# A nanobody against the Paenibacillus protein export chaperone SecB

Target, SecB: MNYDEVANEVFFKDGSLRDIYILDTDIQIWAIIFEYLESNEINYRVTIDGLITKIRDIAELLRIKREASIGVTIEYNEIDICGYLYEGSVIEFDISPIQIDSEKKIDVLMNLLKDLSRKLNKTIIITPEMTMEEVLVRVEP

Starting nanobody, numbered sequentially along the chain: QLQLVESGGGLVQAGGSMRLSCAASRNVKQNKVGWHRQAPGKQRELVAKIAGDMSMTADSVKGRFTISRDNTKNTVYLQMNSLKVEDTAVYYCAAFDNRRRGLYWGQGTQVTVSS

Predicted starting complex, target first:
Amino acid sequence: MNYDEVANEVFFKDGSLRDIYILDTDIQIWAIIFEYLESNEINYRVTIDGLITKIRDIAELLRIKREASIGVTIEYNEIDICGYLYEGSVIEFDISPIQIDSEKKIDVLMNLLKDLSRKLNKTIIITPEMTMEEVLVRVEP
Amino acid sequence: QLQLVESGGGLVQAGGSMRLSCAASRNVKQNKVGWHRQAPGKQRELVAKIAGDMSMTADSVKGRFTISRDNTKNTVYLQMNSLKVEDTAVYYCAAFDNRRRGLYWGQGTQVTVSS
Repeated sequence: MNYDEVANEVFFKDGSLRDIYILDTDIQIWAIIFEYLESNEINYRVTIDGLITKIRDIAELLRIKREASIGVTIEYNEIDICGYLYEGSVIEFDISPIQIDSEKKIDVLMNLLKDLSRKLNKTIIITPEMTMEEVLVRVEP
Repeated sequence: QLQLVESGGGLVQAGGSMRLSCAASRNVKQNKVGWHRQAPGKQRELVAKIAGDMSMTADSVKGRFTISRDNTKNTVYLQMNSLKVEDTAVYYCAAFDNRRRGLYWGQGTQVTVSS
């Protein structure tokens, strides 16, 4: 699929976000994601109700999330990848198609997802916002 | 087992305001919650979403609609201002259930905007 096809079919600009799901996971996988980000010197921040924290221990974050919302924002090549520490069987992020404005941006995002899929040995999908049944991209480890 | 019940719909004049409520059967602070709408003969579309401390509104309603959450009442609101006839639709509340990997939907509430 060439750039124009991916830009029009995956990253179309309709005012909505794109969801990214890492399938067949649990919240403990976030520890591996944090390690991956740090090992690759990828900037990210963790927030508790919007306030930046240095807490990275998953057991501590799980206790805090009972009373607060915990977000994770990854800043990668001028793309903001926003994650949410929710319990369940998938790990969730979203991105804005507005930031995916070049072939280079598509390439760096797709390479990150491929690398993460291999590191976790998990399938990753991109979907329209809040429309998990419509798989736009599937990345296999 | 998450249940969502919408209320607050009805008939309103163009230019008017209306607030929709989505009452959840349990706390949804740890869920993505969205308002969707479906006009006759059209596909259902996401209008607004709240997740953590972040909210989004679709371009078609930006500046006119606001989503908010009251966790003490397990309720998510859609404040709709400057209503237009094209906003006429059935409005549905949905919450993403990470464990089931799918959306739980309310029954919908009709909003009719008259000229």

All structures and outcomes here are computed rather than measured, and real binding may differ.

## 1. R99->K

The first candidate makes the replacement R99->K in CDR3, where the binder's backbone hydrogen-bonds to target S89. The predicted outcome is a complex about as stable as that of the starting design, which remains the reference. The lysine only grazes target G88 and S89. Since the original bond comes from the backbone, the arginine side chain probably contributes little.

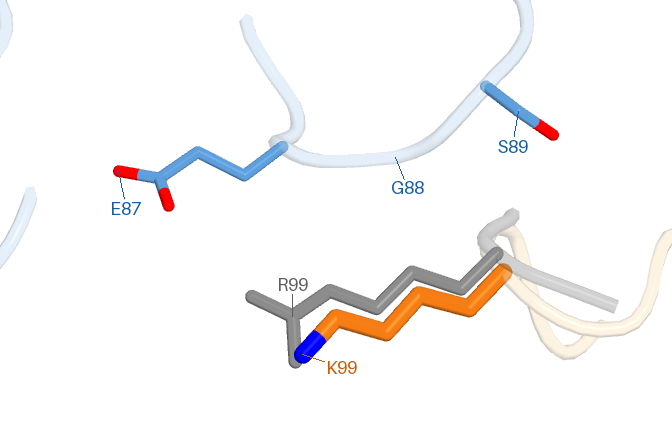
R99->K beside target E87, G88 and S89, with the old side chain gray, the new one orange and target residues blue. Here and below, any dashes link polar atoms that lie close in one sampled model; the text goes by what most predictions agree on, which may be fewer bonds.

## 2. F96->R and L103->R

Binder F96 rests against target Y21, V90, E92 and M132, and binder L103 against target M130. In this model, turning both into arginine appears to leave the nanobody far worse at binding. It no longer settles into a reliable pose. Burying charges on a largely nonpolar surface is a plausible cause, though neither replacement can be singled out.

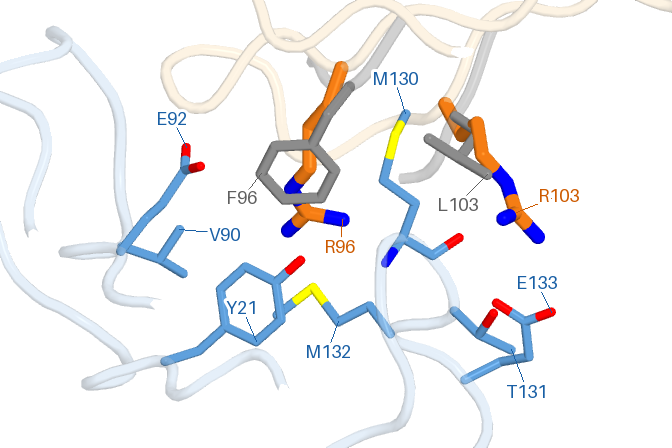
F96->R and L103->R, laid onto the earlier design's pose, near target Y21, V90, E92, M130 and M132.

## 3. R101->F

In CDR3, R101 forms a salt bridge with target D24, hydrogen-bonds to S89 and lies against V90 and M132. In terms of predicted binding, R101->F is an improvement, and it becomes the reference. The ring keeps target V90 and M132 and adds Y21, L23 and I125. Covering this hydrophobic patch on the strands apparently outweighs losing the arginine's polar contacts and some hydrogen bonds from binder N98.

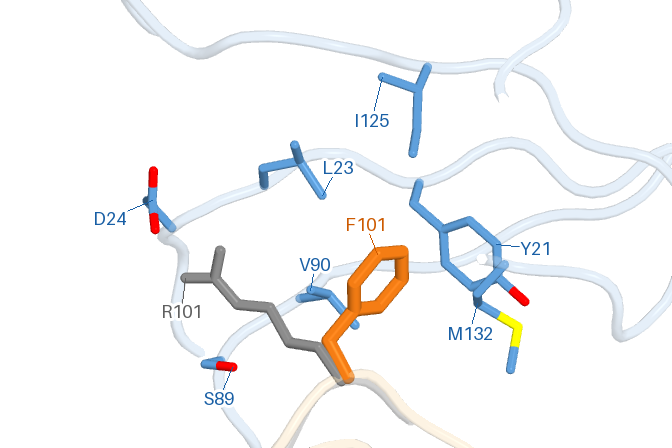
R101->F among target Y21, L23, D24, V90, I125 and M132.

## 4. A51->L

The small A51 of CDR2 sits against target Y84. The A51->L candidate is expected to be a worse binder than the reference. Leucine finds no new partner, while in CDR1, Q30 loses target K65 and Y86, and K29 trades packing with target A68 for a salt bridge to E67. The extra bulk may nudge that neighboring loop out of position.

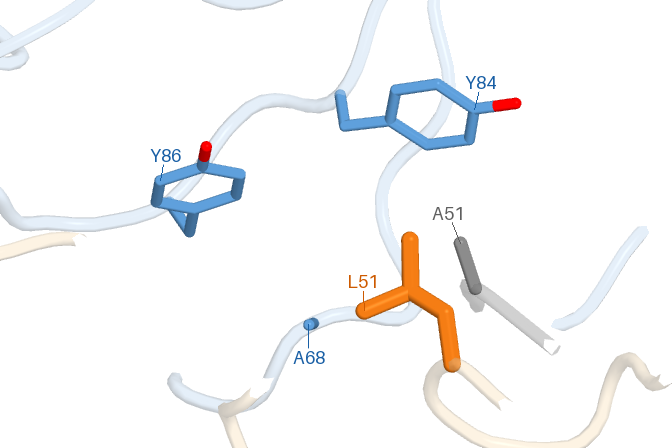
A51->L with target A68, Y84 and Y86.

## 5. M56->R and R99->G

M56 in CDR2 touches target L17, and binder R99 holds target S89 through its backbone. Together, the replacements are predicted to stabilize the complex, and both join F101 in the reference. R56 keeps the L17 contact, hydrogen-bonds to the backbone of target G15 and forms a salt bridge with E129. G99 preserves the bond to S89. The new charge pair is the likelier source of the gain, but this candidate does not isolate it.

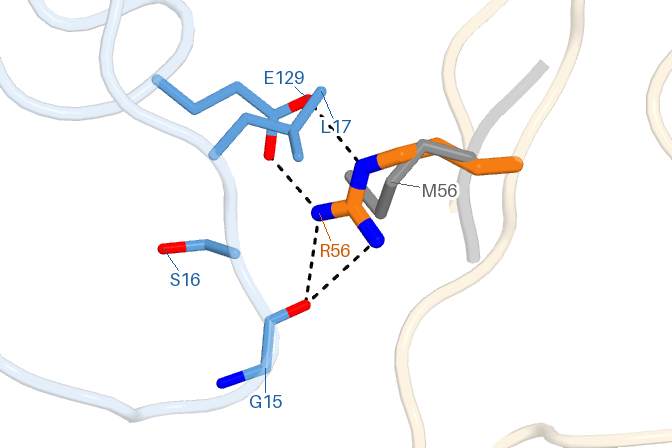
M56->R beside target G15, S16, L17 and E129.

## 6. R56->E

This replacement reverses the charge of the binder residue that contacts target G15, L17 and E129. As modelled, R56->E leaves the nanobody much worse at binding than the reference. Glutamate still reaches L17, but its carboxylate lies near that of E129, and binder K32 loses its hydrogen bond to target Y21. An attraction has probably become a repulsion.

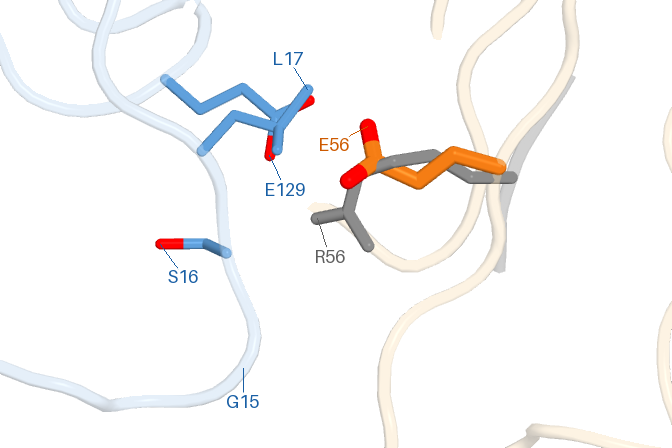
R56->E beside target G15, S16, L17 and E129.

## 7. K29->Y and Q30->Y

In CDR1, K29 hydrogen-bonds to the backbone of target E67, while Q30 bonds to that of target K65 and leans on Y86. For predicted binding, the pair of tyrosines is a step backward from the reference. Y29 finds no lasting partner, and Y30 only brushes target R66 and E67. Binder H36 gains target M130, but binder K32 and K49 lose their salt bridges to target D19 and D94, suggesting that the rings shift the whole pose.

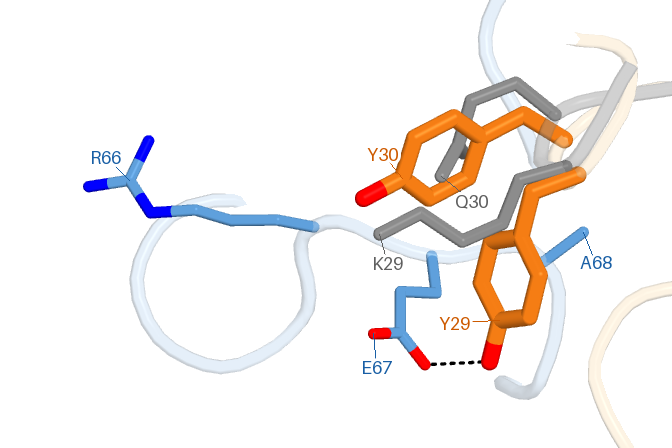
K29->Y and Q30->Y near target R66, E67 and A68, with the old binder laid onto the new pose.

## 8. Q30->A and F96->I

Binder Q30 contacts target K65 and Y86, and binder F96 covers target Y21, V90, E92 and M132. This candidate is computed to be a far worse binder than the reference. A30 hardly reaches Y86, and I96 touches target M130 and M132 but leaves the strand residues. The hydrogen bond from binder K32 to Y21 also goes. Both side chains are smaller, and either loss of contact could account for the drop.

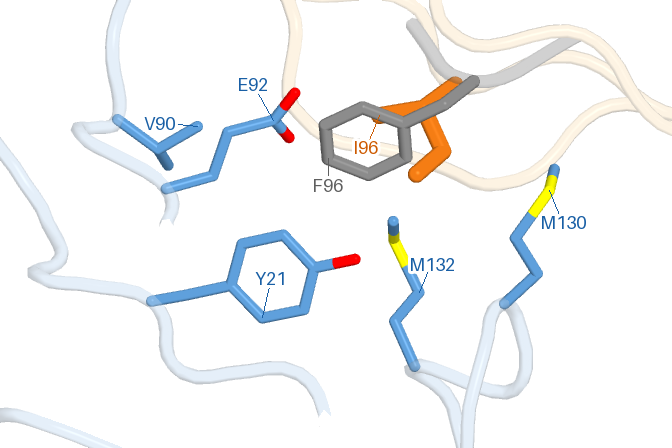
F96->I with target Y21, V90, E92, M130 and M132.

## 9. R56->Q and L103->A

Binder R56 engages target G15, L17 and E129, while binder L103 lies on target M130 and M132. The expected outcome is a greatly destabilized complex, so the reference stands. Glutamine retains only L17, and alanine makes no steady contact. Losing the salt bridge and uncovering the methionines may both contribute.

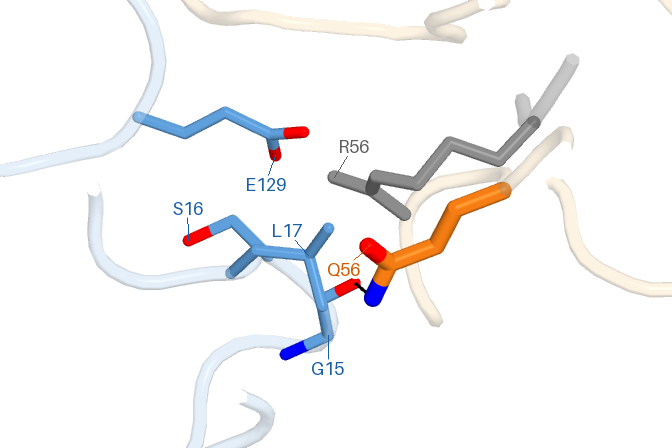
R56->Q beside target G15, S16, L17 and E129.

## 10. Q30->D and L103->F

Binder Q30 reaches the backbone of target K65 and the side of Y86, and binder L103 touches target M130 and M132. In the model, these replacements appear to make the nanobody better at binding, and both enter the reference. D30 forms a salt bridge with K65, keeps Y86 and hydrogen-bonds to the backbone of target E87. F103 spreads across target M130, T131 and M132. Charge pairing, broader packing or both could explain the gain.

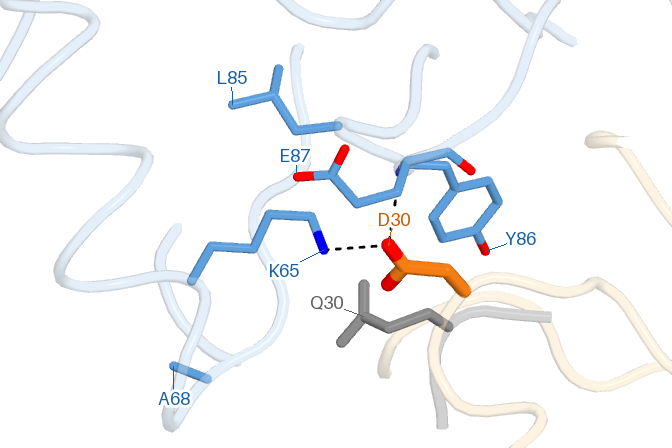
Q30->D among target K65, A68, L85, Y86 and E87.

## 11. R56->F

In the reference, binder R56 rests on target L17 and pairs with E129. In terms of computed binding, R56->F is a large step backward. The ring merely skims target G15 and E129, giving up both the salt bridge and the L17 packing. As with methionine, glutamate and glutamine here, the missing ingredient seems to be positive charge.

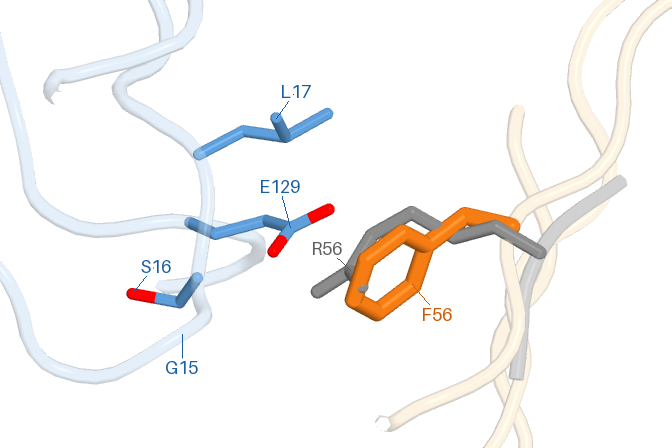
R56->F beside target G15, S16, L17 and E129.

## 12. N98->F and F103->L

Binder N98 hydrogen-bonds to target E87, S89 and E92, while binder F103 spans target M130 to M132. The candidate is predicted to be a much poorer binder than the reference. F98 keeps the backbone bonds to S89 and lies against target Y86 and E92, but cannot make the asparagine's side-chain bonds. L103 loses target T131. The missing polar bonds probably matter, though the return to leucine may share the cost.

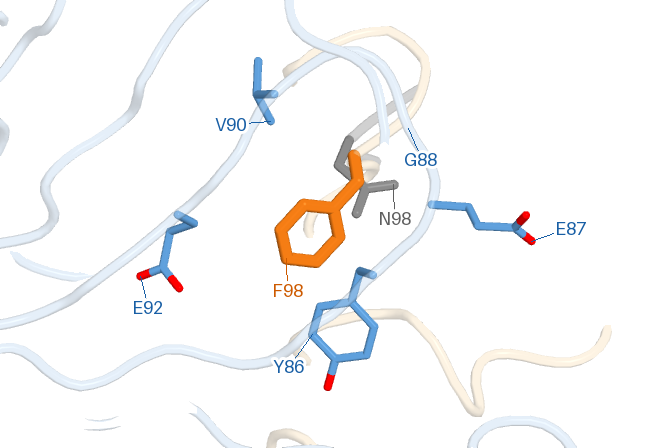
N98->F with target Y86, E87, G88, V90 and E92.

## 13. K32->R and N98->F

K32 in CDR1 bridges target D19 and E92, hydrogen-bonds to Y21 and touches M130. Binder N98 shares E92 and also bonds to target E87 and S89. Replacing both is predicted to destabilize the complex severely relative to the reference. The pose is too uncertain for contacts to explain why. Two larger side chains might disrupt the polar network around E92, even with the positive charge conserved.

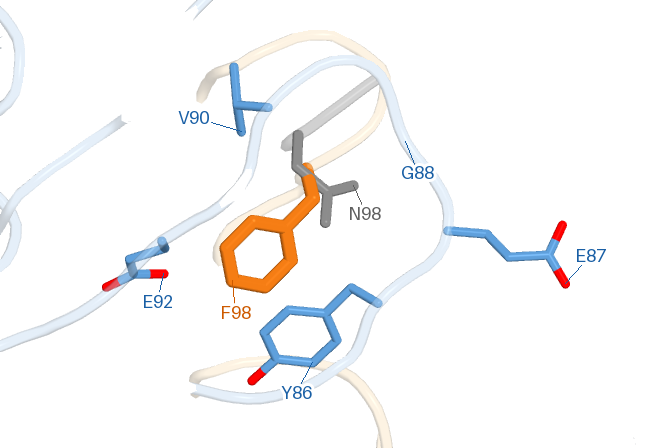
N98->F near target Y86, E87, G88, V90 and E92.

## 14. A94->V and F96->I

In CDR3, A94 just reaches target M130, and F96 lies over target Y21, V90, E92 and M132. As modelled, the two replacements leave the nanobody far worse at binding than the reference. Valine adds no contact. Isoleucine touches Y21, M130 and M132 but loses V90 and E92, and binder K32 again loses its hydrogen bond to Y21. The parallel with candidate 8 suggests that the flat ring matters, although F96 is never replaced alone.

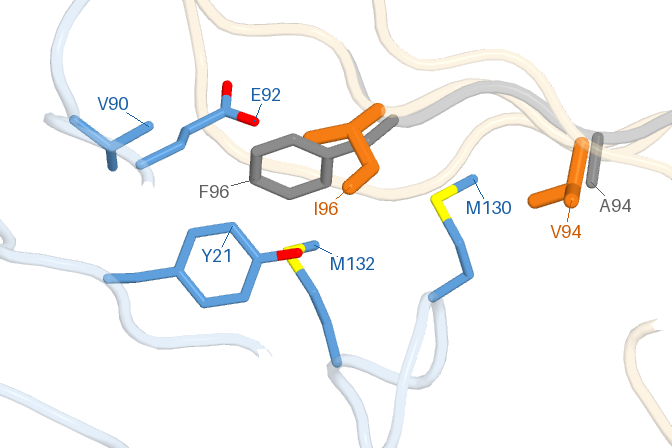
F96->I and A94->V with target Y21, V90, E92, M130 and M132.

## 15. G34->Q and G99->E

Binder G34 makes glancing contact with target M130, and the backbone of binder G99 bonds to target S89. For expected binding, this pair is a major step back from the reference. No dependable pose emerges, so any explanation is tentative. Position 99 accommodates arginine and lysine, which argues against size alone there. The added negative charge near an acidic surface, or crowding at position 34, could be responsible.

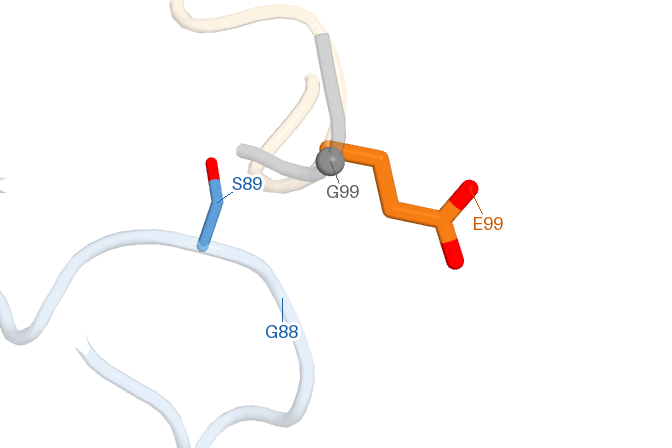
G99->E beside target G88 and S89.

## What this target wants from a binder

The best design is candidate 10, which carries Q30->D, M56->R, R99->G, R101->F and L103->F and is predicted to bind far better than the starting nanobody.

Final sequence: QLQLVESGGGLVQAGGSMRLSCAASRNVKDNKVGWHRQAPGKQRELVAKIAGDMSRTADSVKGRFTISRDNTKNTVYLQMNSLKVEDTAVYYCAAFDNGRFGFYWGQGTQVTVSS

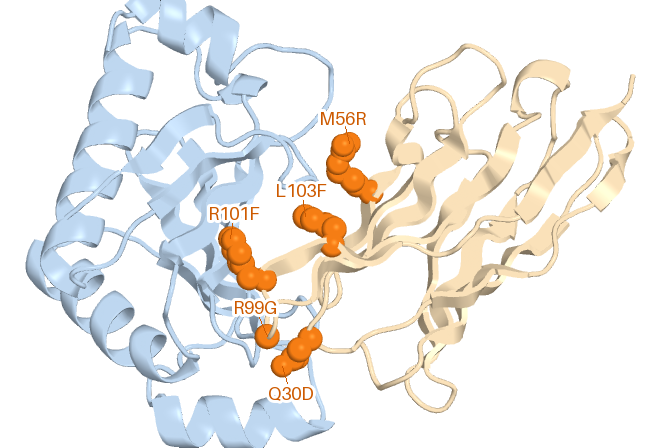
The whole final complex, with the target pale blue, the binder pale orange and side chains that differ from the start as orange spheres.

The predictions favor aromatic side chains at binder positions 96, 101 and 103, covering target Y21, L23, V90 and the loop from M130 to M132. Only F101 has its benefit shown by a single replacement.

Around that patch, they favor complementary charges: binder K32 against target D19 and E92, binder K49 against target D94 and E129, binder R56 against target E129, and binder D30 against target K65. The evidence is most direct for R56. A small hydrogen-bonding residue appears to suit binder position 98, while position 99 works through its backbone, so glycine suffices.

The predictions disfavor an acidic or aromatic residue at binder position 56 and extra bulk at 51. With less certainty, because the replacements come in pairs, they also disfavor tyrosines at 29 and 30, charged or smaller side chains at 96 and 103, larger ones at 32, 34 and 98, and an acid at 99.